# Antibody Fv contacts with a putative Photorhabdus hydrolase

The target, a putative hydrolase from Photorhabdus: MYRWYLEAKIVQDADRLDALGAIGIARCIQVGMTFNSQLYSEIDPFCVDRIPDDKMYIVDHFYTKLFQLPETMLTEAGKNEASKRVLYMSGYLAQLNSEIQ

The starting Fv, numbered sequentially along each chain: VH: DVQLQESGPSLVKPSQTLSLTCSVTGDSITGDYWSWIRKFPGNRLEYMGYVEPGGTITYNPSLKSRISITRDTSKNQYYLDLNSVTTEDTATYYCANLVGDYWGQGTLVTVSA VL: DIVLTQSPATLSVTPGNSVSLSCRASQSVHNFLHWYQQKSHESPRLLIKFAKSLESGIPSRFSGSGSGTDFTLSINSVETEDFGMYFCQQQWGNPYTFGGGTKLEIK

Co-folded model of the target and the binder:
């Protein structure tokens, strides 16, 4: 019974990790393009002065959901990997900011 | 579990290069992000830079002209070289992973003539 | 550089009482704000990551709150082992930066 619960936690963490990191960025953009979402808000791309709206903007999904995922992980290994992937994603946004200036 | 240990000289003369090694055990250095951080007298901490699993390096811009971070995956070690040091580089130097859940013990490096 | 301003610089407390430590960022760091403890002659120890997520092995009397520019570390019922330095750190902008620290000491 304990082994079944641990295996379920590992599977759930693995599913959530697919939303993060380099793979997660690619997936997020692919889904957004399928629904014709805009990549980012032209007024406030990185949600400095506005509430994120991930229905309208792909980048806003990073703030509303993806950056919260490390605290939802069920295993320590999952938390550690999610934290690394989220930090990678924040670097992607920093680079994006430098390019759209 | 994962352990980090700094090694290198405790005394460096001005204008020389400060060279430190971080030895990592319990995990492969290609599986994580590895950083150098220093603490000056007076409790001011400064993030110096880090290396990604794929080998890409990010440096603190204030140090970019003097700093080099490298790694040797066969020895499971990564390195700090800080060129042209002055007494203002006197600090305790730490290696750590980027998430910050593993730290070395720190090594005090004094820059003095 | 993103400046993190910690207050108070020193906080004296009798064990058993609760405290709150403040960290303010010069610009939004969203939830990319972490808290460390450092005792004398020890390396920093991660307490809270991403403003609110308690690190494994850290007692539940520690908690974090805030987002954007204003962050708080709270310690309920301070114990003698909690005395030392506390630093906040941001990992939103390069270079990553630390606050100047708050010293928690016995009253």

All structures and outcomes described here are model predictions rather than experimental findings.

## The light-chain loops

The first step changes light phenylalanine 32 to leucine, and the variant probably binds less strongly than the starting design. Light Phe32, in CDR-L1, lies against target Phe67, Val86, Leu87 and Ser90. The leucine variant cannot be placed reliably, which suggests that this largely nonpolar patch needs the broad ring.

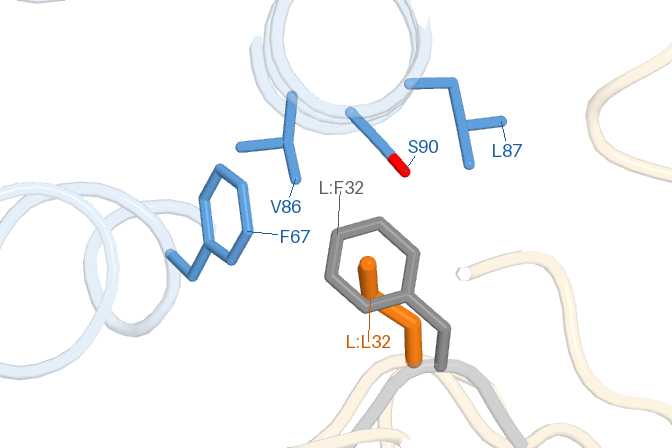
Light phenylalanine 32 to leucine beside target Phe67, Val86, Leu87 and Ser90, with the old side chain gray, the new one orange and target residues blue. In every panel, a dashed line is a polar contact in that particular model; the text goes by what most predictions agree on, which may be fewer bonds.

When light lysine 49 to asparagine, glutamine 91 to tryptophan and tryptophan 92 to asparagine are introduced together, predicted binding improves. Framework residue 49 trades a hydrogen bond to target Ser83 for one to Lys79, which light Ser53 and Leu54 now also engage. In CDR-L3, Trp91 covers target Val86 and Leu87, where glutamine met only Leu87. Asn92 merely grazes target Tyr63, giving up the tryptophan's hold on Phe67, Ser90 and Leu93. Heavy Tyr33 gains target Leu87 as light Phe32 and Phe50 lose it. No single edit can be credited, and all three enter the running best.

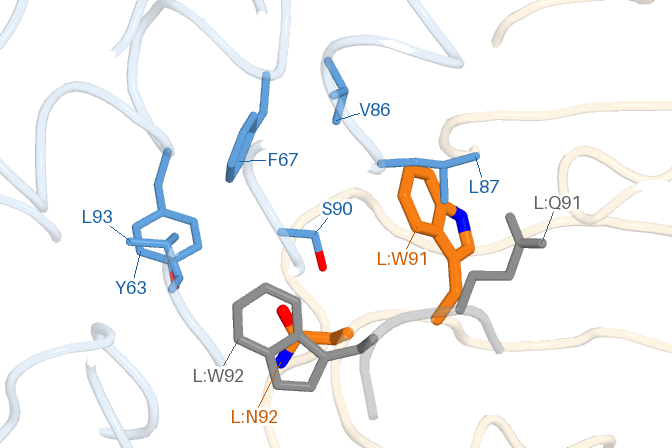
Light tryptophan 92 to asparagine and glutamine 91 to tryptophan, with target Tyr63, Phe67, Val86 and Leu87.

Against the running best, light serine 53 to methionine with light glycine 93 to methionine is predicted to be stronger. In CDR-L2, Ser53 touches target Glu71 and hydrogen-bonds to Lys79, whereas Met53 lies along both and reaches Pro70. Residue 93 has no lasting contact in either form. Added nonpolar contact may outweigh the lost hydrogen bonds to Lys79, although the edits are not separated. Both are kept.

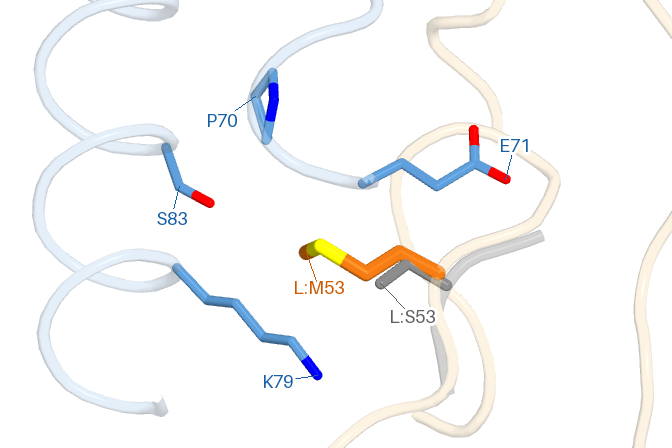
Light serine 53 to methionine, with target Pro70, Glu71, Lys79 and Ser83.

Changing light asparagine 92 to tryptophan greatly hurts predicted binding. Asn92 has no stable target contact, yet restoring the original ring leaves the complex without a dependable model. Tryptophan is accommodated beside light Gln91 in the starting design, so it may now compete with Trp91 for space.

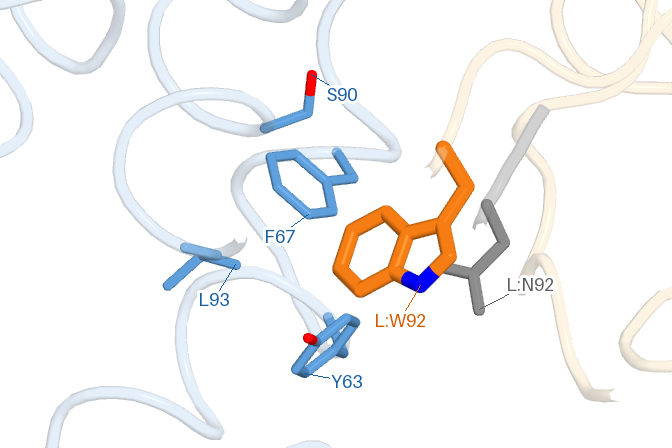
Light asparagine 92 to tryptophan, with target Tyr63, Phe67, Ser90 and Leu93.

The variant combining light serine 28 to threonine, phenylalanine 50 to arginine and serine 56 to threonine probably binds far less strongly. Ser28 rests against target Val48, Ser56 skims Glu76, and Phe50 covers Pro70, Ser83 and Val86. The variant's placement is uncertain. A charge on that mostly nonpolar patch is the likeliest cause, but arginine is not tested alone.

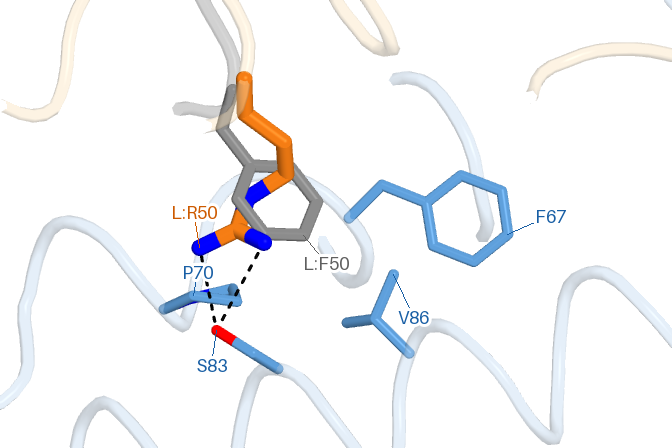
Light phenylalanine 50 to arginine, with target Phe67, Pro70, Ser83 and Val86.

With light histidine 30 to lysine and light glutamate 55 to glutamine, predicted binding is greatly weakened. His30, in CDR-L1, hydrogen-bonds to the backbone of target Phe46 and nestles against Cys47 and Tyr63, while Glu55 makes no consistent contact. No reliable arrangement emerges, and the histidine is the more plausible loss.

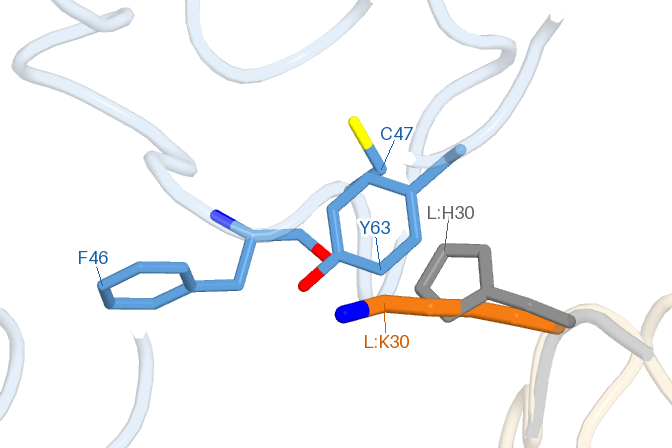
Light histidine 30 to lysine, overlaid on the earlier pose with target Phe46, Cys47 and Tyr63.

## Heavy CDR-H1 and the surroundings of target Tyr63

Compared with the running best, heavy tyrosine 33 to tryptophan is predicted to be stronger. At this stage the CDR-H1 tyrosine contacts only target Leu87, whereas tryptophan spans Lys84, Leu87 and Tyr88. The larger indole presumably covers more of this helix face, including the lysine's aliphatic stem. The edit is carried forward.

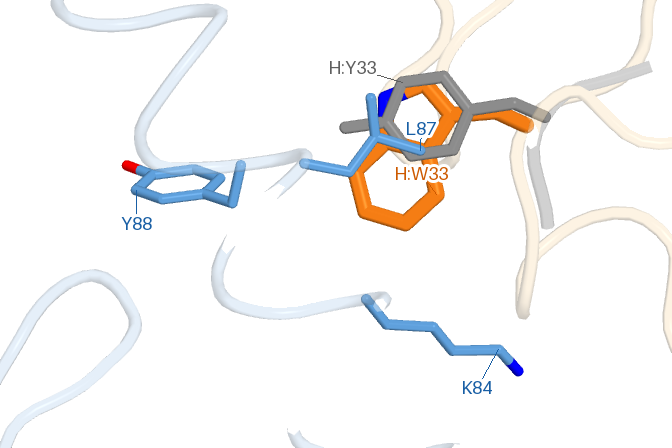
Heavy tyrosine 33 to tryptophan, with target Lys84, Leu87 and Tyr88.

Together, heavy tryptophan 33 to tyrosine, light histidine 30 to lysine and light methionine 53 to serine severely hurt predicted binding. They replace side chains at three separate target patches, around Leu87, Phe46 and Pro70. The complex cannot be modelled with confidence, and the loss cannot be apportioned.

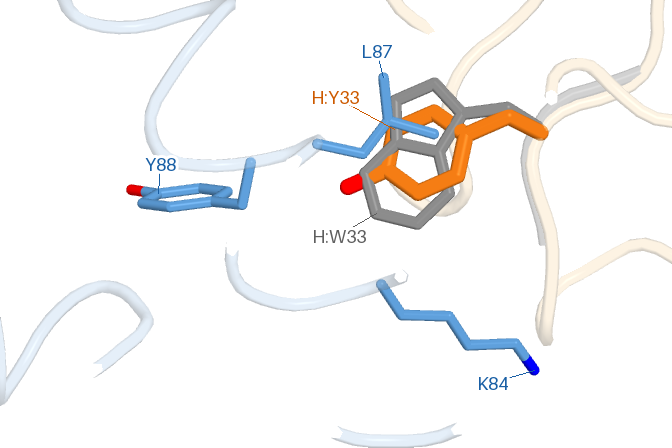
Heavy tryptophan 33 to tyrosine, overlaid on the earlier pose with target Lys84, Leu87 and Tyr88.

The variant carrying heavy proline 53 to glutamine and light histidine 30 to lysine probably binds much less strongly. Heavy Pro53, in CDR-H2, has no regular contact with the target. The placement is again uncertain, and suspicion falls on the recurring loss of light His30.

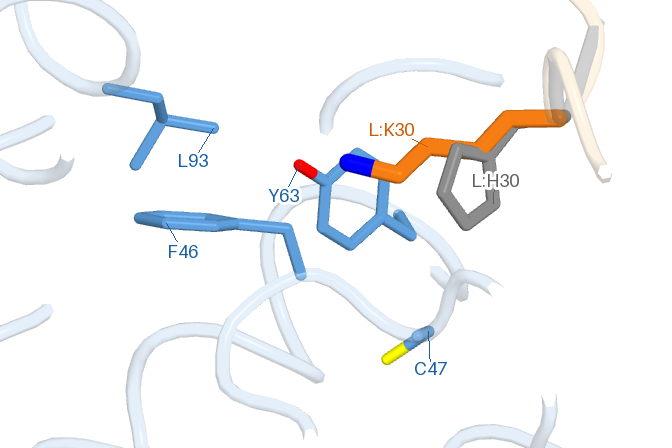
Light histidine 30 to lysine, overlaid on the earlier pose with target Phe46, Cys47, Tyr63 and Leu93.

When light asparagine 92 to tryptophan is introduced into the present running best, predicted binding is greatly weakened. This time the ring can be placed, against target Tyr63, which asparagine only brushes. Heavy Asp32 also gains a salt bridge to target Lys84, and light Asn49 a hydrogen bond to Ser83. These added contacts do not explain the decline.

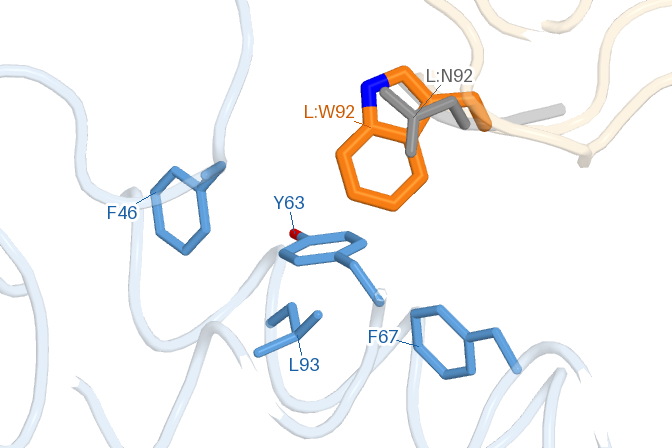
Light asparagine 92 to tryptophan, with target Phe46, Tyr63, Phe67 and Leu93.

Set against the running best, light histidine 30 to lysine alone is predicted to be far weaker. With no dependable pose remaining, this edit could by itself account for the earlier declines that include it. A flexible, charged lysine presumably cannot both bond to the target Phe46 backbone and fit against Cys47 and Tyr63 as the compact ring does.

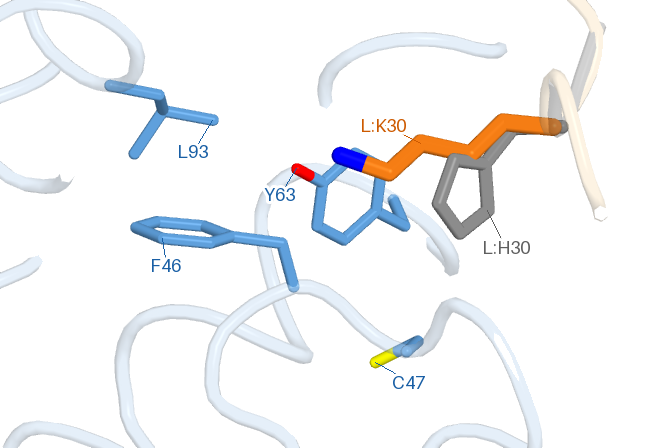
Light histidine 30 to lysine as a single edit, overlaid on the earlier pose with target Phe46, Cys47, Tyr63 and Leu93.

Pairing heavy tryptophan 33 to tyrosine with light glutamate 55 to glutamine hurts predicted binding. Tyrosine keeps target Leu87 and hydrogen-bonds to the Tyr88 backbone, but no longer lies across Lys84 and Tyr88. Light residue 55 stays out of steady contact. The result agrees with the earlier single edit at heavy 33, suggesting that coverage matters more here than a hydrogen bond.

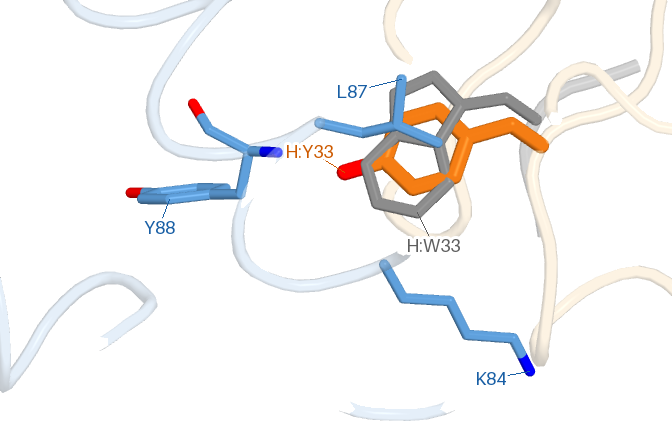
Heavy tryptophan 33 to tyrosine, with target Lys84, Leu87 and Tyr88.

The variant with light lysine 52 to serine and light asparagine 92 to tryptophan probably binds far less strongly. The original residues only skim target Glu71 and Tyr63, respectively, and the new complex is poorly defined. Since Trp92 is already costly alone, little can be inferred about Ser52.

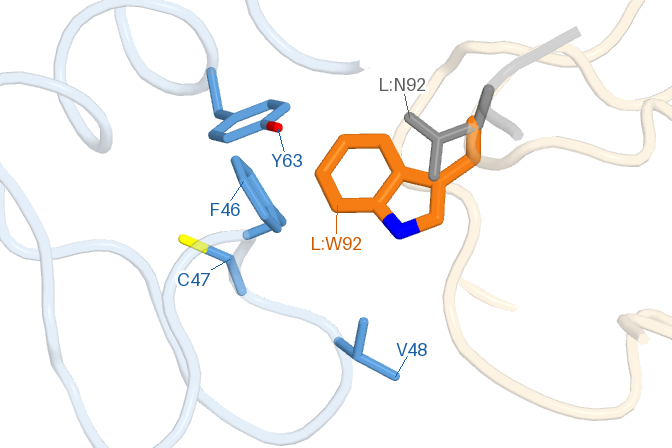
Light asparagine 92 to tryptophan, with target Phe46, Cys47, Val48 and Tyr63.

## The CDR3 loops at target Leu87

When light tryptophan 91 is changed to aspartate, predicted binding weakens sharply. Trp91 rests on target Leu87, and the variant has no trustworthy placement. A small carboxylate probably covers the leucine poorly and is costly to shield from water.

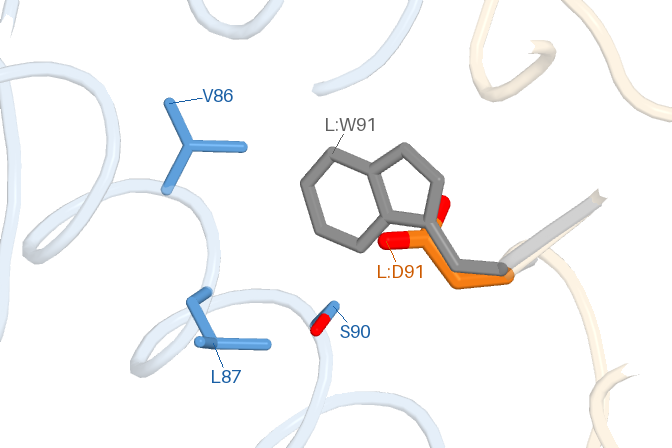
Light tryptophan 91 to aspartate, overlaid on the earlier pose with target Val86, Leu87 and Ser90.

Relative to the running best, heavy valine 99 to leucine is predicted to be stronger. In this design the CDR-H3 valine scarcely reaches target Leu87, whereas leucine settles against Ser83, Lys84 and Leu87. The extra carbon appears to close a gap while keeping the contact nonpolar. Leu99 joins the running best.

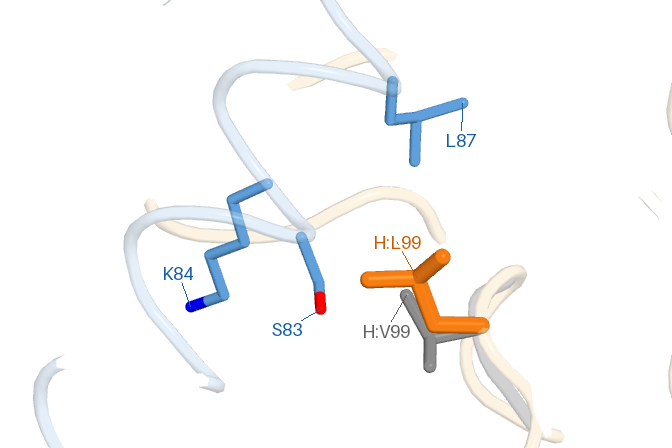
Heavy valine 99 to leucine, with target Ser83, Lys84 and Leu87.

## CDR-L1 and the target backbone

The change of light asparagine 31 to glycine hurts predicted binding. Asn31 hydrogen-bonds to the backbone of target Phe67, while glycine holds no lasting contact and may loosen the loop. Light Phe32 also loses target Ser90, and a new bond from light Asn49 to Ser83 apparently does not compensate.

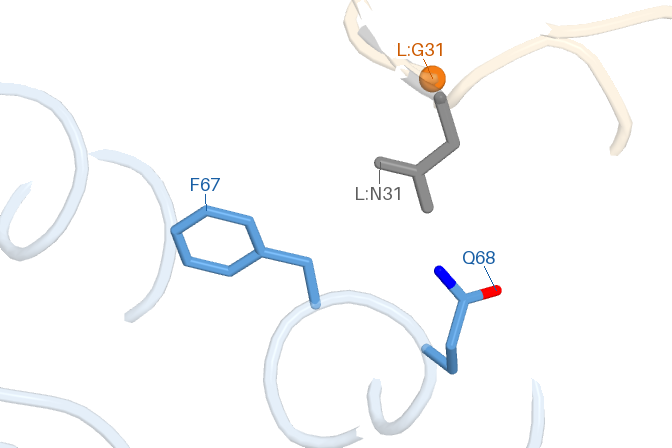
Light asparagine 31 to glycine, with target Phe67 and Gln68.

The light histidine 30 to tyrosine variant probably binds far less strongly. As with lysine, the complex cannot be placed reliably. Aromatic character alone therefore seems insufficient, and the site probably depends on histidine's size and on a ring nitrogen positioned for the target Phe46 backbone.

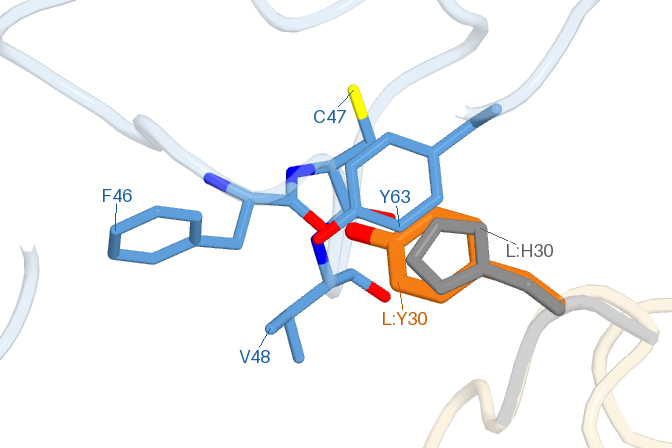
Light histidine 30 to tyrosine, overlaid on the earlier pose with target Phe46, Cys47, Val48 and Tyr63.

## The interface as a whole

The best design carries heavy Trp33 and Leu99 with light Asn49, Met53, Trp91, Asn92 and Met93. It is predicted to bind far more strongly than the starting Fv, and its interface is modelled with confidence.

Its sequence is: VH: DVQLQESGPSLVKPSQTLSLTCSVTGDSITGDWWSWIRKFPGNRLEYMGYVEPGGTITYNPSLKSRISITRDTSKNQYYLDLNSVTTEDTATYYCANLLGDYWGQGTLVTVSA VL: DIVLTQSPATLSVTPGNSVSLSCRASQSVHNFLHWYQQKSHESPRLLINFAKMLESGIPSRFSGSGSGTDFTLSINSVETEDFGMYFCQQWNMNPYTFGGGTKLEIK

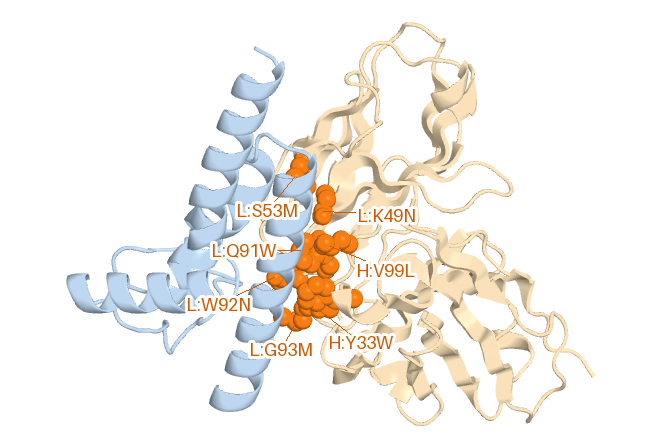
The final complex, with the target pale blue, the binder pale orange and side chains that differ from the start as orange spheres.

The predictions favor generous nonpolar coverage of the target helix from Ser83 to Ser90. Heavy Trp33, Leu98 and Leu99 and light Trp91 converge on target Leu87, and light Phe32 and Phe50 flank Val86. Light Met53 extends this coverage to target Pro70, Glu71 and Lys79, although its benefit is seen only alongside Met93.

They also favor retaining specific polar contacts: histidine at light 30 for the target Phe46 backbone and asparagine at light 31 for the Phe67 backbone. Heavy Gly31 and Asp32 secure target Lys84 in the model, but are never varied.

The predictions disfavor lysine or tyrosine at light 30, glycine at light 31, leucine at light 32, aspartate at light 91 and, less certainly, arginine at light 50. Added bulk is not favored everywhere: once light 91 is tryptophan, light 92 fares much better as asparagine than as a second tryptophan.